Edits to a helical minibinder against an Asp23/Gls24 family protein

The target was an Asp23/Gls24 family envelope stress response protein from a Chloroflexota bacterium. Its site ran across exposed strands, the adjoining loops and the helical surfaces on either side, offering a mixture of nonpolar side chains, acidic groups and accessible backbone.

Target sequence: MTDIRPQDTITIHPSVLLTTAERAATNVKGVSRMGNIPDVVVNLFRGHPQGNGVVLDLDKDKTVRIELYLVMMAGIDMVQTSKLVQQAVTRSIQDLVGMTVRAVNVHIEDVDYVSAEQPG

The starting minibinder had 63 residues, arranged as two helices joined by a loop: SSEEEIEEIRRELEENDEGYMRVLEEGSKLPLSKKELKKIVKKLRKYRKRWEKLMIRYAKALQ

In silico complex, binder last:
Amino acid sequence: MTDIRPQDTITIHPSVLLTTAERAATNVKGVSRMGNIPDVVVNLFRGHPQGNGVVLDLDKDKTVRIELYLVMMAGIDMVQTSKLVQQAVTRSIQDLVGMTVRAVNVHIEDVDYVSAEQPG
Amino acid sequence: SSEEEIEEIRRELEENDEGYMRVLEEGSKLPLSKKELKKIVKKLRKYRKRWEKLMIRYAKALQ
Repeated sequence: MTDIRPQDTITIHPSVLLTTAERAATNVKGVSRMGNIPDVVVNLFRGHPQGNGVVLDLDKDKTVRIELYLVMMAGIDMVQTSKLVQQAVTRSIQDLVGMTVRAVNVHIEDVDYVSAEQPG
Repeated sequence: SSEEEIEEIRRELEENDEGYMRVLEEGSKLPLSKKELKKIVKKLRKYRKRWEKLMIRYAKALQ
């Protein structure tokens, strides 16, 4: 006997959106890793999907605002890399789930110096 | 009034975003020393903290 799950095809699970945004952001050259979401932001967006440096503000009518907390690599162009992240996340979310992305705000929380520090 | 408070907060948010973008532009003028990068990161964190305070004020003003 096979279960019927008509509601699954209409509702998009927030964890899919969080993982999609995280993967899209970290695949951009110049992004080292996801950063931590500051405690103030966690509390401000209590009840909204969040995790691993991503906060989703889901509006009615399939629209979303995305806050990203990233750690960048040293020696990269911060403006260009931030723009590429915004584009990649927007494209991934819209292509995967058909939601409208109203904004992707990129917060650079730190810079990793690993590739530049060892030679001195 | 609440309406004047909300309008002021919106202006401050826009100014804060413009300031953040100017710091990103500083971080785009390569090469940067480690000391310069740390100063830039500190400025970016400062604008983000200011954004947080403005958003808390905004949420309160809408209540």

All structures and outcomes here were computed rather than measured, and real binding may differ.

At the start, the binder's first helix made hydrogen bonds through Tyr20, to the backbone of target Val106 and Ile108, and through Ser28, to target Asp77 and the backbone of Met78 and Val79. Its second helix stretched from target Tyr113, over the strands, to target Val40 and Leu44. Each candidate was built on the best design so far, called the reference, and compared with it. All edits were to the binder.

The first candidate, with methionine in place of Leu24 and alanine in place of Ser28, left computed binding about the same. Alanine gave up the serine's hydrogen bonds but still touched target Val79. Methionine kept the leucine's contact with target Met78 and also reached Val79 and Ile108. The added packing may have offset the lost polar contacts. The starting design remained the reference.

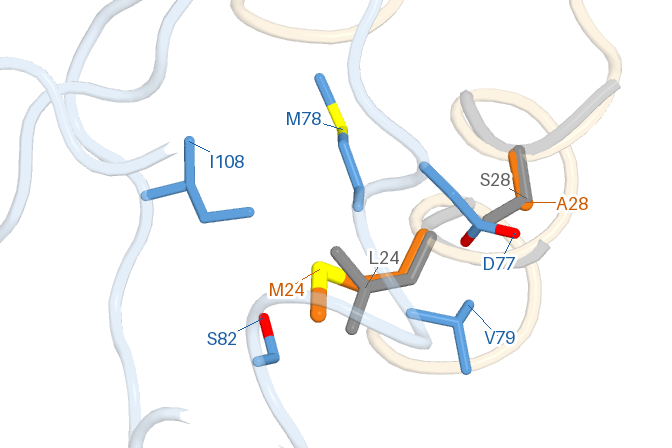
Methionine in place of Leu24 and alanine in place of Ser28 near target Asp77, Met78, Val79 and Ile108, with old side chains gray, new ones orange and target residues blue. Each close-up shows one of several predicted models, with close polar atoms joined by dashes; only those that persist from model to model count as bonds in the text.

With tyrosine in place of both Arg45 and Glu52, predicted affinity fell. Arg45 had formed a salt bridge with target Asp110 and a hydrogen bond to the backbone of Glu109, whereas the uncharged tyrosine found no lasting partner. Binder Tyr52 still lay against target Val40 and Val41 and added Pro38, while binder Arg48 left Pro38 and bonded to the backbone of target Ile108. Losing a positive charge beside acidic residues was a plausible cost, and the pair was dropped.

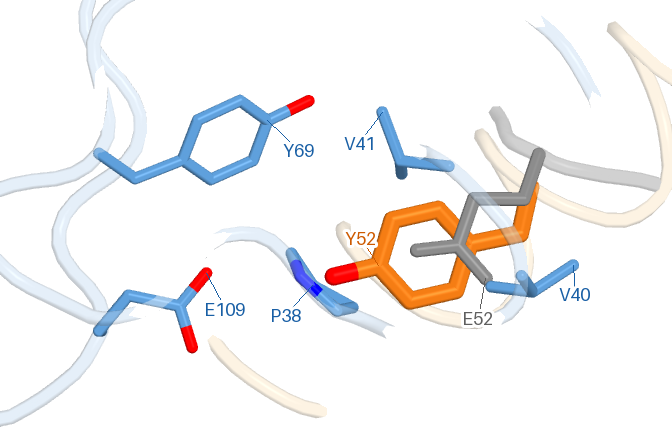
Tyrosine in place of Glu52, beside target Pro38, Val40 and Val41.

Glutamine in place of Asp17, together with alanine in place of Gly27, sent computed binding down sharply. The binder could no longer be placed on the target with confidence. Asp17 had made no steady contact, and Gly27 had only grazed target Ile76 and Met78. Even a methyl group can crowd a surface where glycine sat close, but the old contacts did not explain so large a loss.

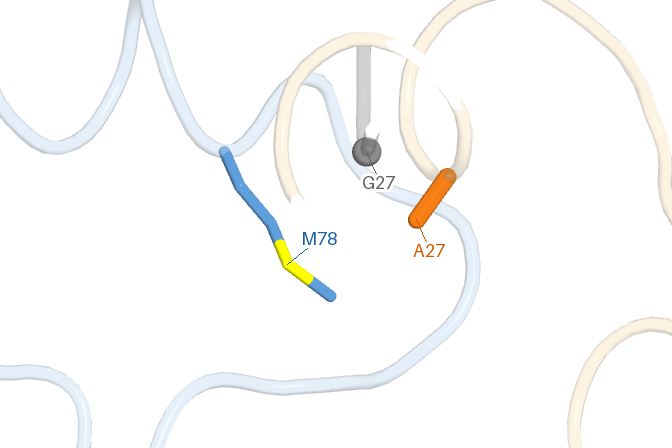
Alanine in place of Gly27, next to target Met78.

The next candidate carried methionine in place of Leu30 and lysine in place of Glu52, and it was far inferior by the score. No reliable bound arrangement emerged. In the reference, Leu30 in the binder's loop had rested on target Gly75 and Ile76, and Glu52 on target Val40 and Val41. Either the more flexible loop side chain or the charge reversal could have been responsible.

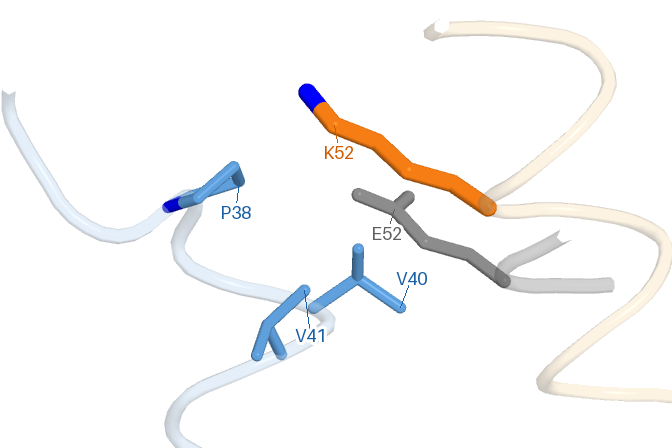
Lysine in place of Glu52, with target Pro38, Val40 and Val41.

With asparagine in place of Met21 and valine in place of Ile56, the modelled interface improved. Binder position 21 had no steady target contact before or after. Ile56 had packed against target Val40, while the shorter valine only brushed target Val40 and Leu44. Binder Arg48 also lost its contact with target Pro38, and binder Glu52 its contact with target Val40. These changes did not account for the gain. Both edits were carried forward in the new reference.

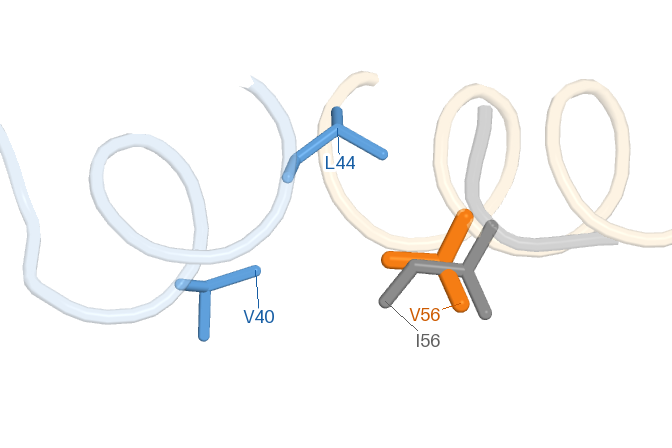
Valine in place of Ile56, near target Val40 and Leu44.

Aspartate in place of Ser2 and arginine in place of Lys34 left predicted affinity essentially unchanged. Binder position 2 engaged the target in neither form, and Arg34 lay against target Tyr113 as the lysine had. One long, positively charged side chain apparently served as well as the other against that aromatic ring. Neither edit was kept.

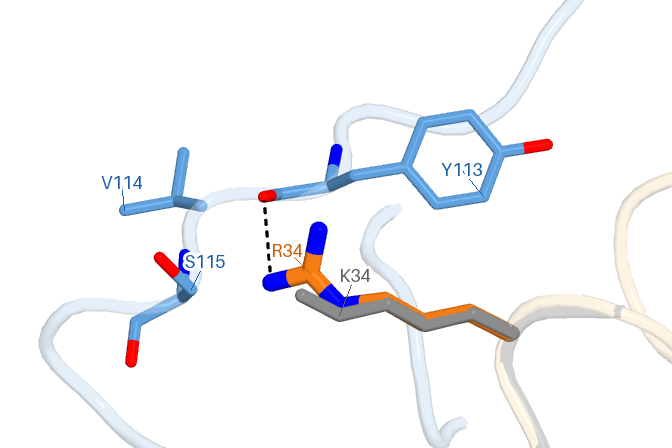
Arginine in place of Lys34, with target Tyr113, Val114 and Ser115.

When methionine in place of Leu24 was paired with phenylalanine in place of Ser28, computed binding went down steeply. The prediction gave no trustworthy complex. The same methionine had been tolerated alongside alanine at position 28, which also lacked the serine's hydrogen bonds, so suspicion fell on the bulk of phenylalanine. A large ring probably fitted poorly where serine had approached the backbone of target Met78 and Val79.

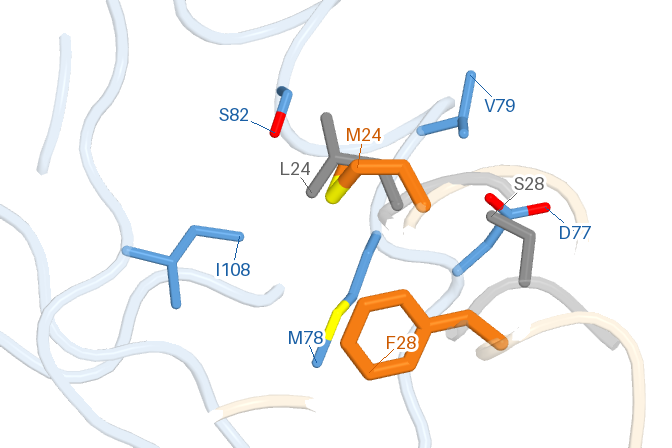
Phenylalanine in place of Ser28 and methionine in place of Leu24, laid onto the earlier design's pose near target Asp77, Met78, Val79 and Ile108.

A candidate with histidine in place of Ser28 and methionine in place of Arg48 was inferior by the score. Histidine kept a hydrogen bond to target Asp77 but lost those to the backbone of Met78 and Val79. Methionine packed against target Tyr69 and His107, as arginine had, and reached Ile108, but could not form the salt bridge with Glu109. Binder Ile40 also came away from target Met78. Both edits removed polar contacts, so either could have contributed.

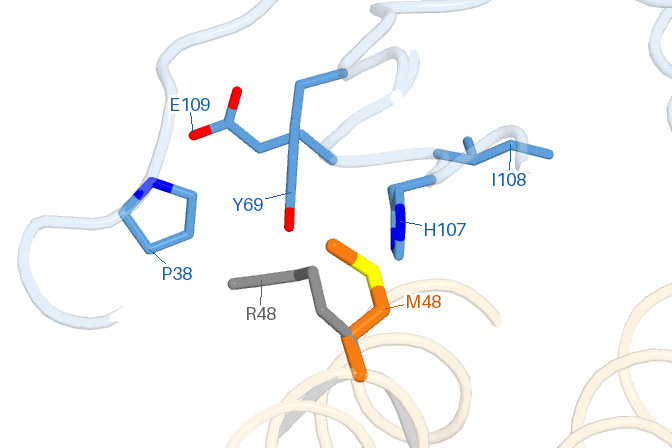
Methionine in place of Arg48, among target Tyr69, His107, Ile108 and Glu109.

Arginine in place of both Leu30 and Glu52 made predicted affinity fall a long way. The binder's position became too uncertain for new contacts to be read. Leu30 had covered target Gly75 and Ile76, a nonpolar patch likely to suit a charged group poorly, and Glu52 had touched target Pro38 and Val41. As in the earlier candidate edited at these positions, losing the leucine could not be separated from placing a positive charge at 52.

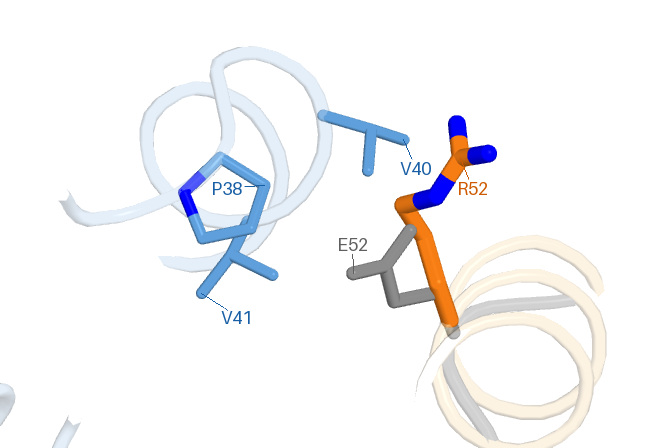
Arginine in place of Glu52, facing target Pro38, Val40 and Val41.

With leucine in place of Lys38 and threonine in place of Ile40, the modelled interface deteriorated greatly. Leucine preserved the contact with target Tyr113, but the smaller, more polar threonine scarcely reached target Met78, against which isoleucine had packed. Binder Leu30 also lost target Gly75 and Ile76. New contacts from binder Leu24 to target Val79 and from binder Glu52 to target Val40 did not compensate, suggesting that the nonpolar cover around target Ile76 and Met78 mattered.

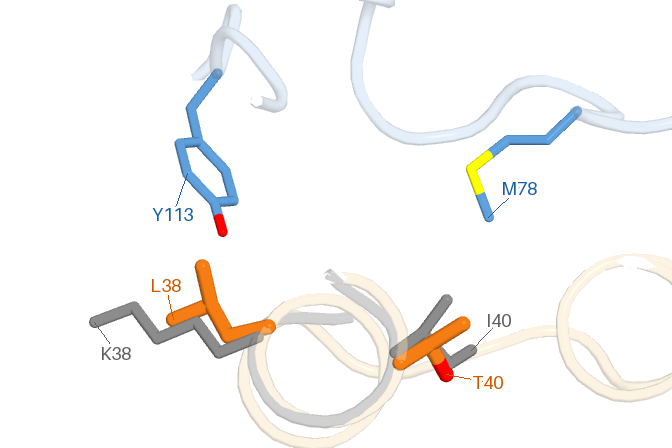
Leucine in place of Lys38 and threonine in place of Ile40, with target Met78 and Tyr113.

Phenylalanine in place of Leu37 and leucine in place of Arg45 produced a large fall in predicted affinity. The ring kept target Ala74 and Val111, lost Tyr113 and extended to Gly75, Ile76 and Met78. Binder Leu45 touched target Glu109 but offered neither the arginine's backbone hydrogen bond nor its salt bridge with target Asp110. Binder Arg48 and Glu52 lost target Tyr69 and Pro38, respectively. The larger ring may have shifted the helix, or the missing polar contacts may have outweighed the wider packing.

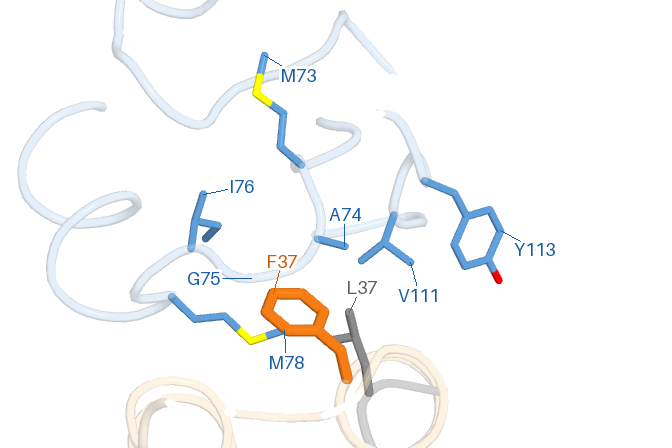
Phenylalanine in place of Leu37, among target Ala74, Gly75, Ile76, Met78, Val111 and Tyr113.

Histidine in place of Tyr20 and aspartate in place of Glu52 gave a candidate far inferior by the score. Tyrosine had hydrogen-bonded to the backbone of target Val106 and Ile108, while histidine only skimmed Val106. Aspartate touched target Val40 instead of Pro38 and Val41. The likelier cause was that histidine, though capable of hydrogen bonding, was too short to reach the strand as the tyrosine hydroxyl had.

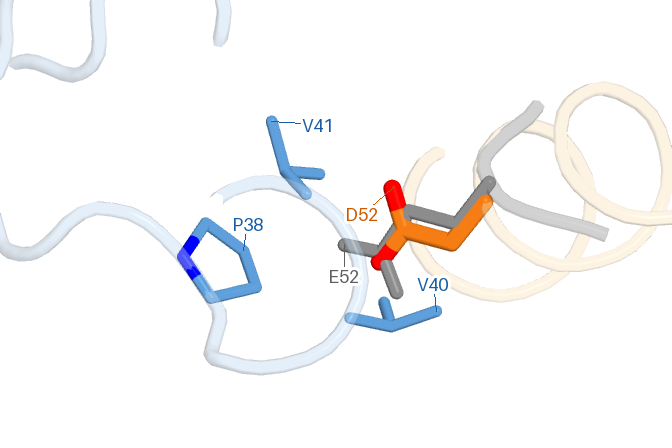
Aspartate in place of Glu52, near target Pro38, Val40 and Val41.

With arginine in place of Leu24 and alanine in place of Glu52, predicted affinity rose. Leucine had packed only against target Met78. Arginine lay along Met78, Val79 and Ser82, and hydrogen-bonded to Ser82 and the backbone of Val106, a backbone contact that binder Tyr20 gave up. Its long aliphatic stem and polar tip seemed to suit this mixed surface. Binder Ala52 rested on target Val40, and binder Arg48 regained target Pro38. The share of each edit was unknown, and both entered the reference.

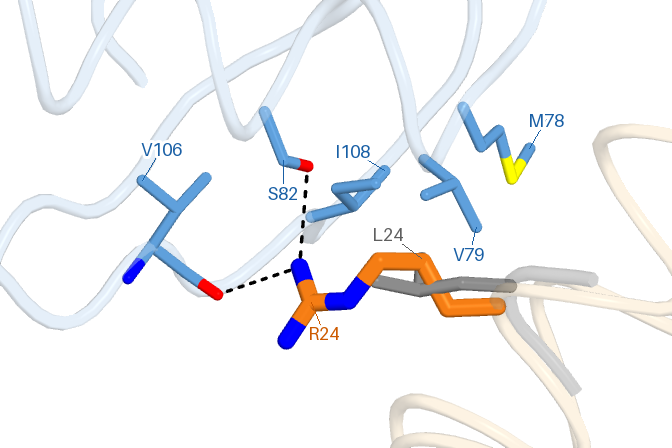
Arginine in place of Leu24, with target Met78, Val79, Ser82 and Val106.

Phenylalanine in place of Lys34 and valine in place of Arg48 took computed binding down. Phenylalanine spread beyond target Tyr113 to Ala74, Val111 and Asp112. Valine kept only target His107, losing Pro38, Tyr69 and the salt bridge with Glu109. Elsewhere, binder Lys38 gained a salt bridge with target Asp110, but binder Arg24 lost its hydrogen bonds and binder Ser28 its packing against target Val79. Edits on the second helix thus appeared to have unsettled the first.

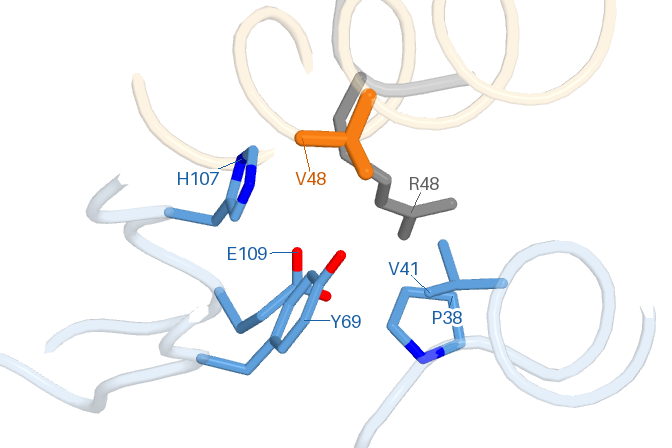
Valine in place of Arg48, beside target Pro38, Tyr69, His107 and Glu109.

Another candidate had alanine in place of Val23 and leucine in place of Arg24, and its modelled interface deteriorated severely. Binder position 23 had no steady target contact in either form. Leucine packed against target Met78 and Ile108 but could not hydrogen-bond to Ser82 or Val106, although binder Tyr20 recovered its bond to the latter. This reversal supported a role for Arg24 in the earlier gain, with the caveat that alanine at 23 might have affected the binder's own packing.

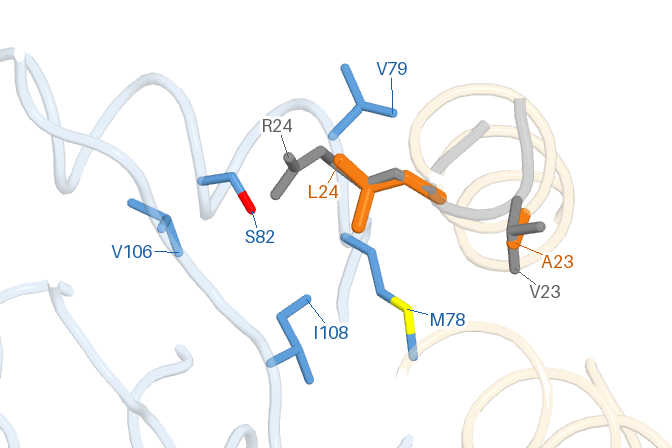
Leucine in place of Arg24 and alanine in place of Val23, near target Met78, Ser82, Val106 and Ile108.

With tryptophan in place of Leu44 and valine in place of Ala52, predicted affinity fell sharply. No dependable placement of the binder was found. Binder Leu44 had sat against target Ile108 in the middle of the interface, where an indole ring may have had too little room. Valine also added a branched side chain, less favorable in a helix, where alanine had met target Val40.

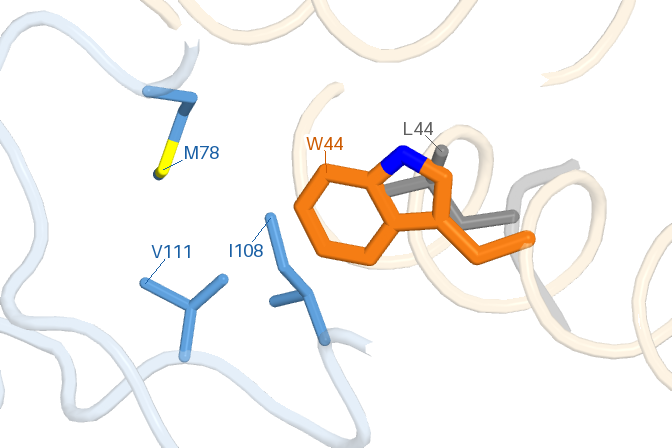
Tryptophan in place of binder Leu44, with target Met78, Ile108 and Val111.

Arginine in place of Lys34 and glycine in place of Arg48 made computed binding go up, and both edits were kept. Arg34 touched target Tyr113 just as lysine had. Glycine made no lasting contact, giving up the packing against target Pro38, Tyr69 and His107 and the salt bridge with Glu109. Since Arg34 had earlier appeared in a candidate that made no difference, glycine was the likelier contributor, but it was never tested alone. The contacts did not explain the gain.

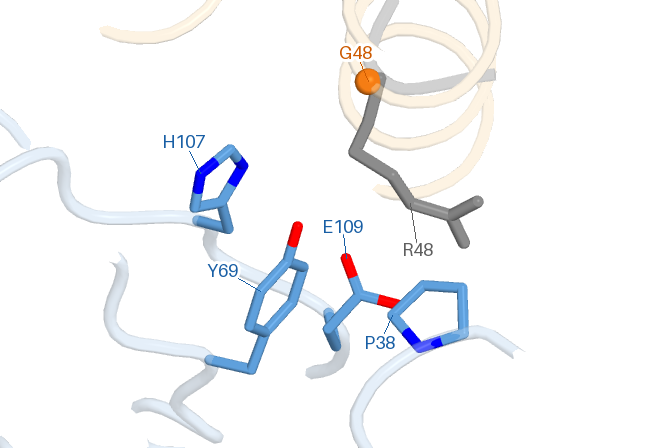
Glycine in place of Arg48, near target Pro38, Tyr69, His107 and Glu109.

That candidate was the best overall and was far superior to the starting design by the score. It carried asparagine in place of Met21, arginine in place of Leu24 and Lys34, glycine in place of Arg48, alanine in place of Glu52 and valine in place of Ile56.

Final sequence: SSEEEIEEIRRELEENDEGYNRVREEGSKLPLSRKELKKIVKKLRKYGKRWAKLMVRYAKALQ

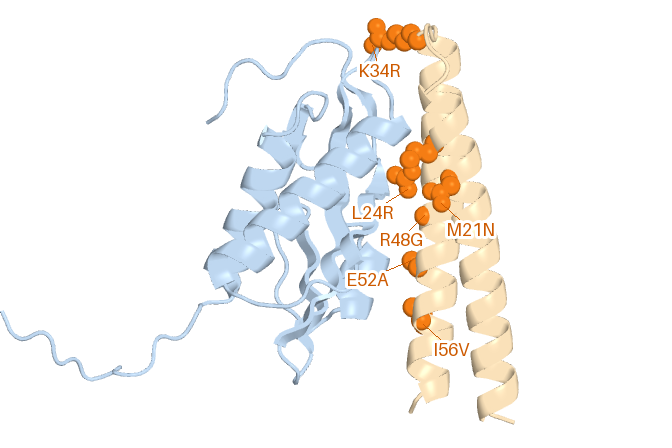
The whole final complex, with the target pale blue, the binder pale orange and the side chains that differ from the start as orange spheres.

Against this target, the predictions favored a first helix able to hydrogen-bond to exposed backbone. In the final design, that meant tyrosine at 20 reaching target Ile108, arginine at 24 running past target Met78 and Val79 to Ser82 and Val106, and a small serine at 28 beside target Asp77, Met78 and Val79. They also favored medium-sized aliphatic side chains nearby: binder Leu30 on target Gly75 and Ile76, binder Leu37 on target Ala74 and Tyr113, binder Ile40 on target Met78, and binder Leu44 on target Ile108. Either lysine or arginine at 34 suited target Tyr113. Binder Val41, Trp51 and Met55 also lay in the final interface but were never varied.

Candidates fared worse in the predictions when they put rings at binder positions 28, 37 or 44, shortened Tyr20, made position 40 polar, or replaced Gly27 or Leu30. The same held for replacing Arg45, although it had no steady contact in the final complex. Because edits came in pairs, each of these cautions remained an inference. At binder positions 48 and 52, the predictions favored designs with glycine and alanine over those with the larger replacements tried, so added bulk and extra contacts were no dependable guide to higher computed affinity.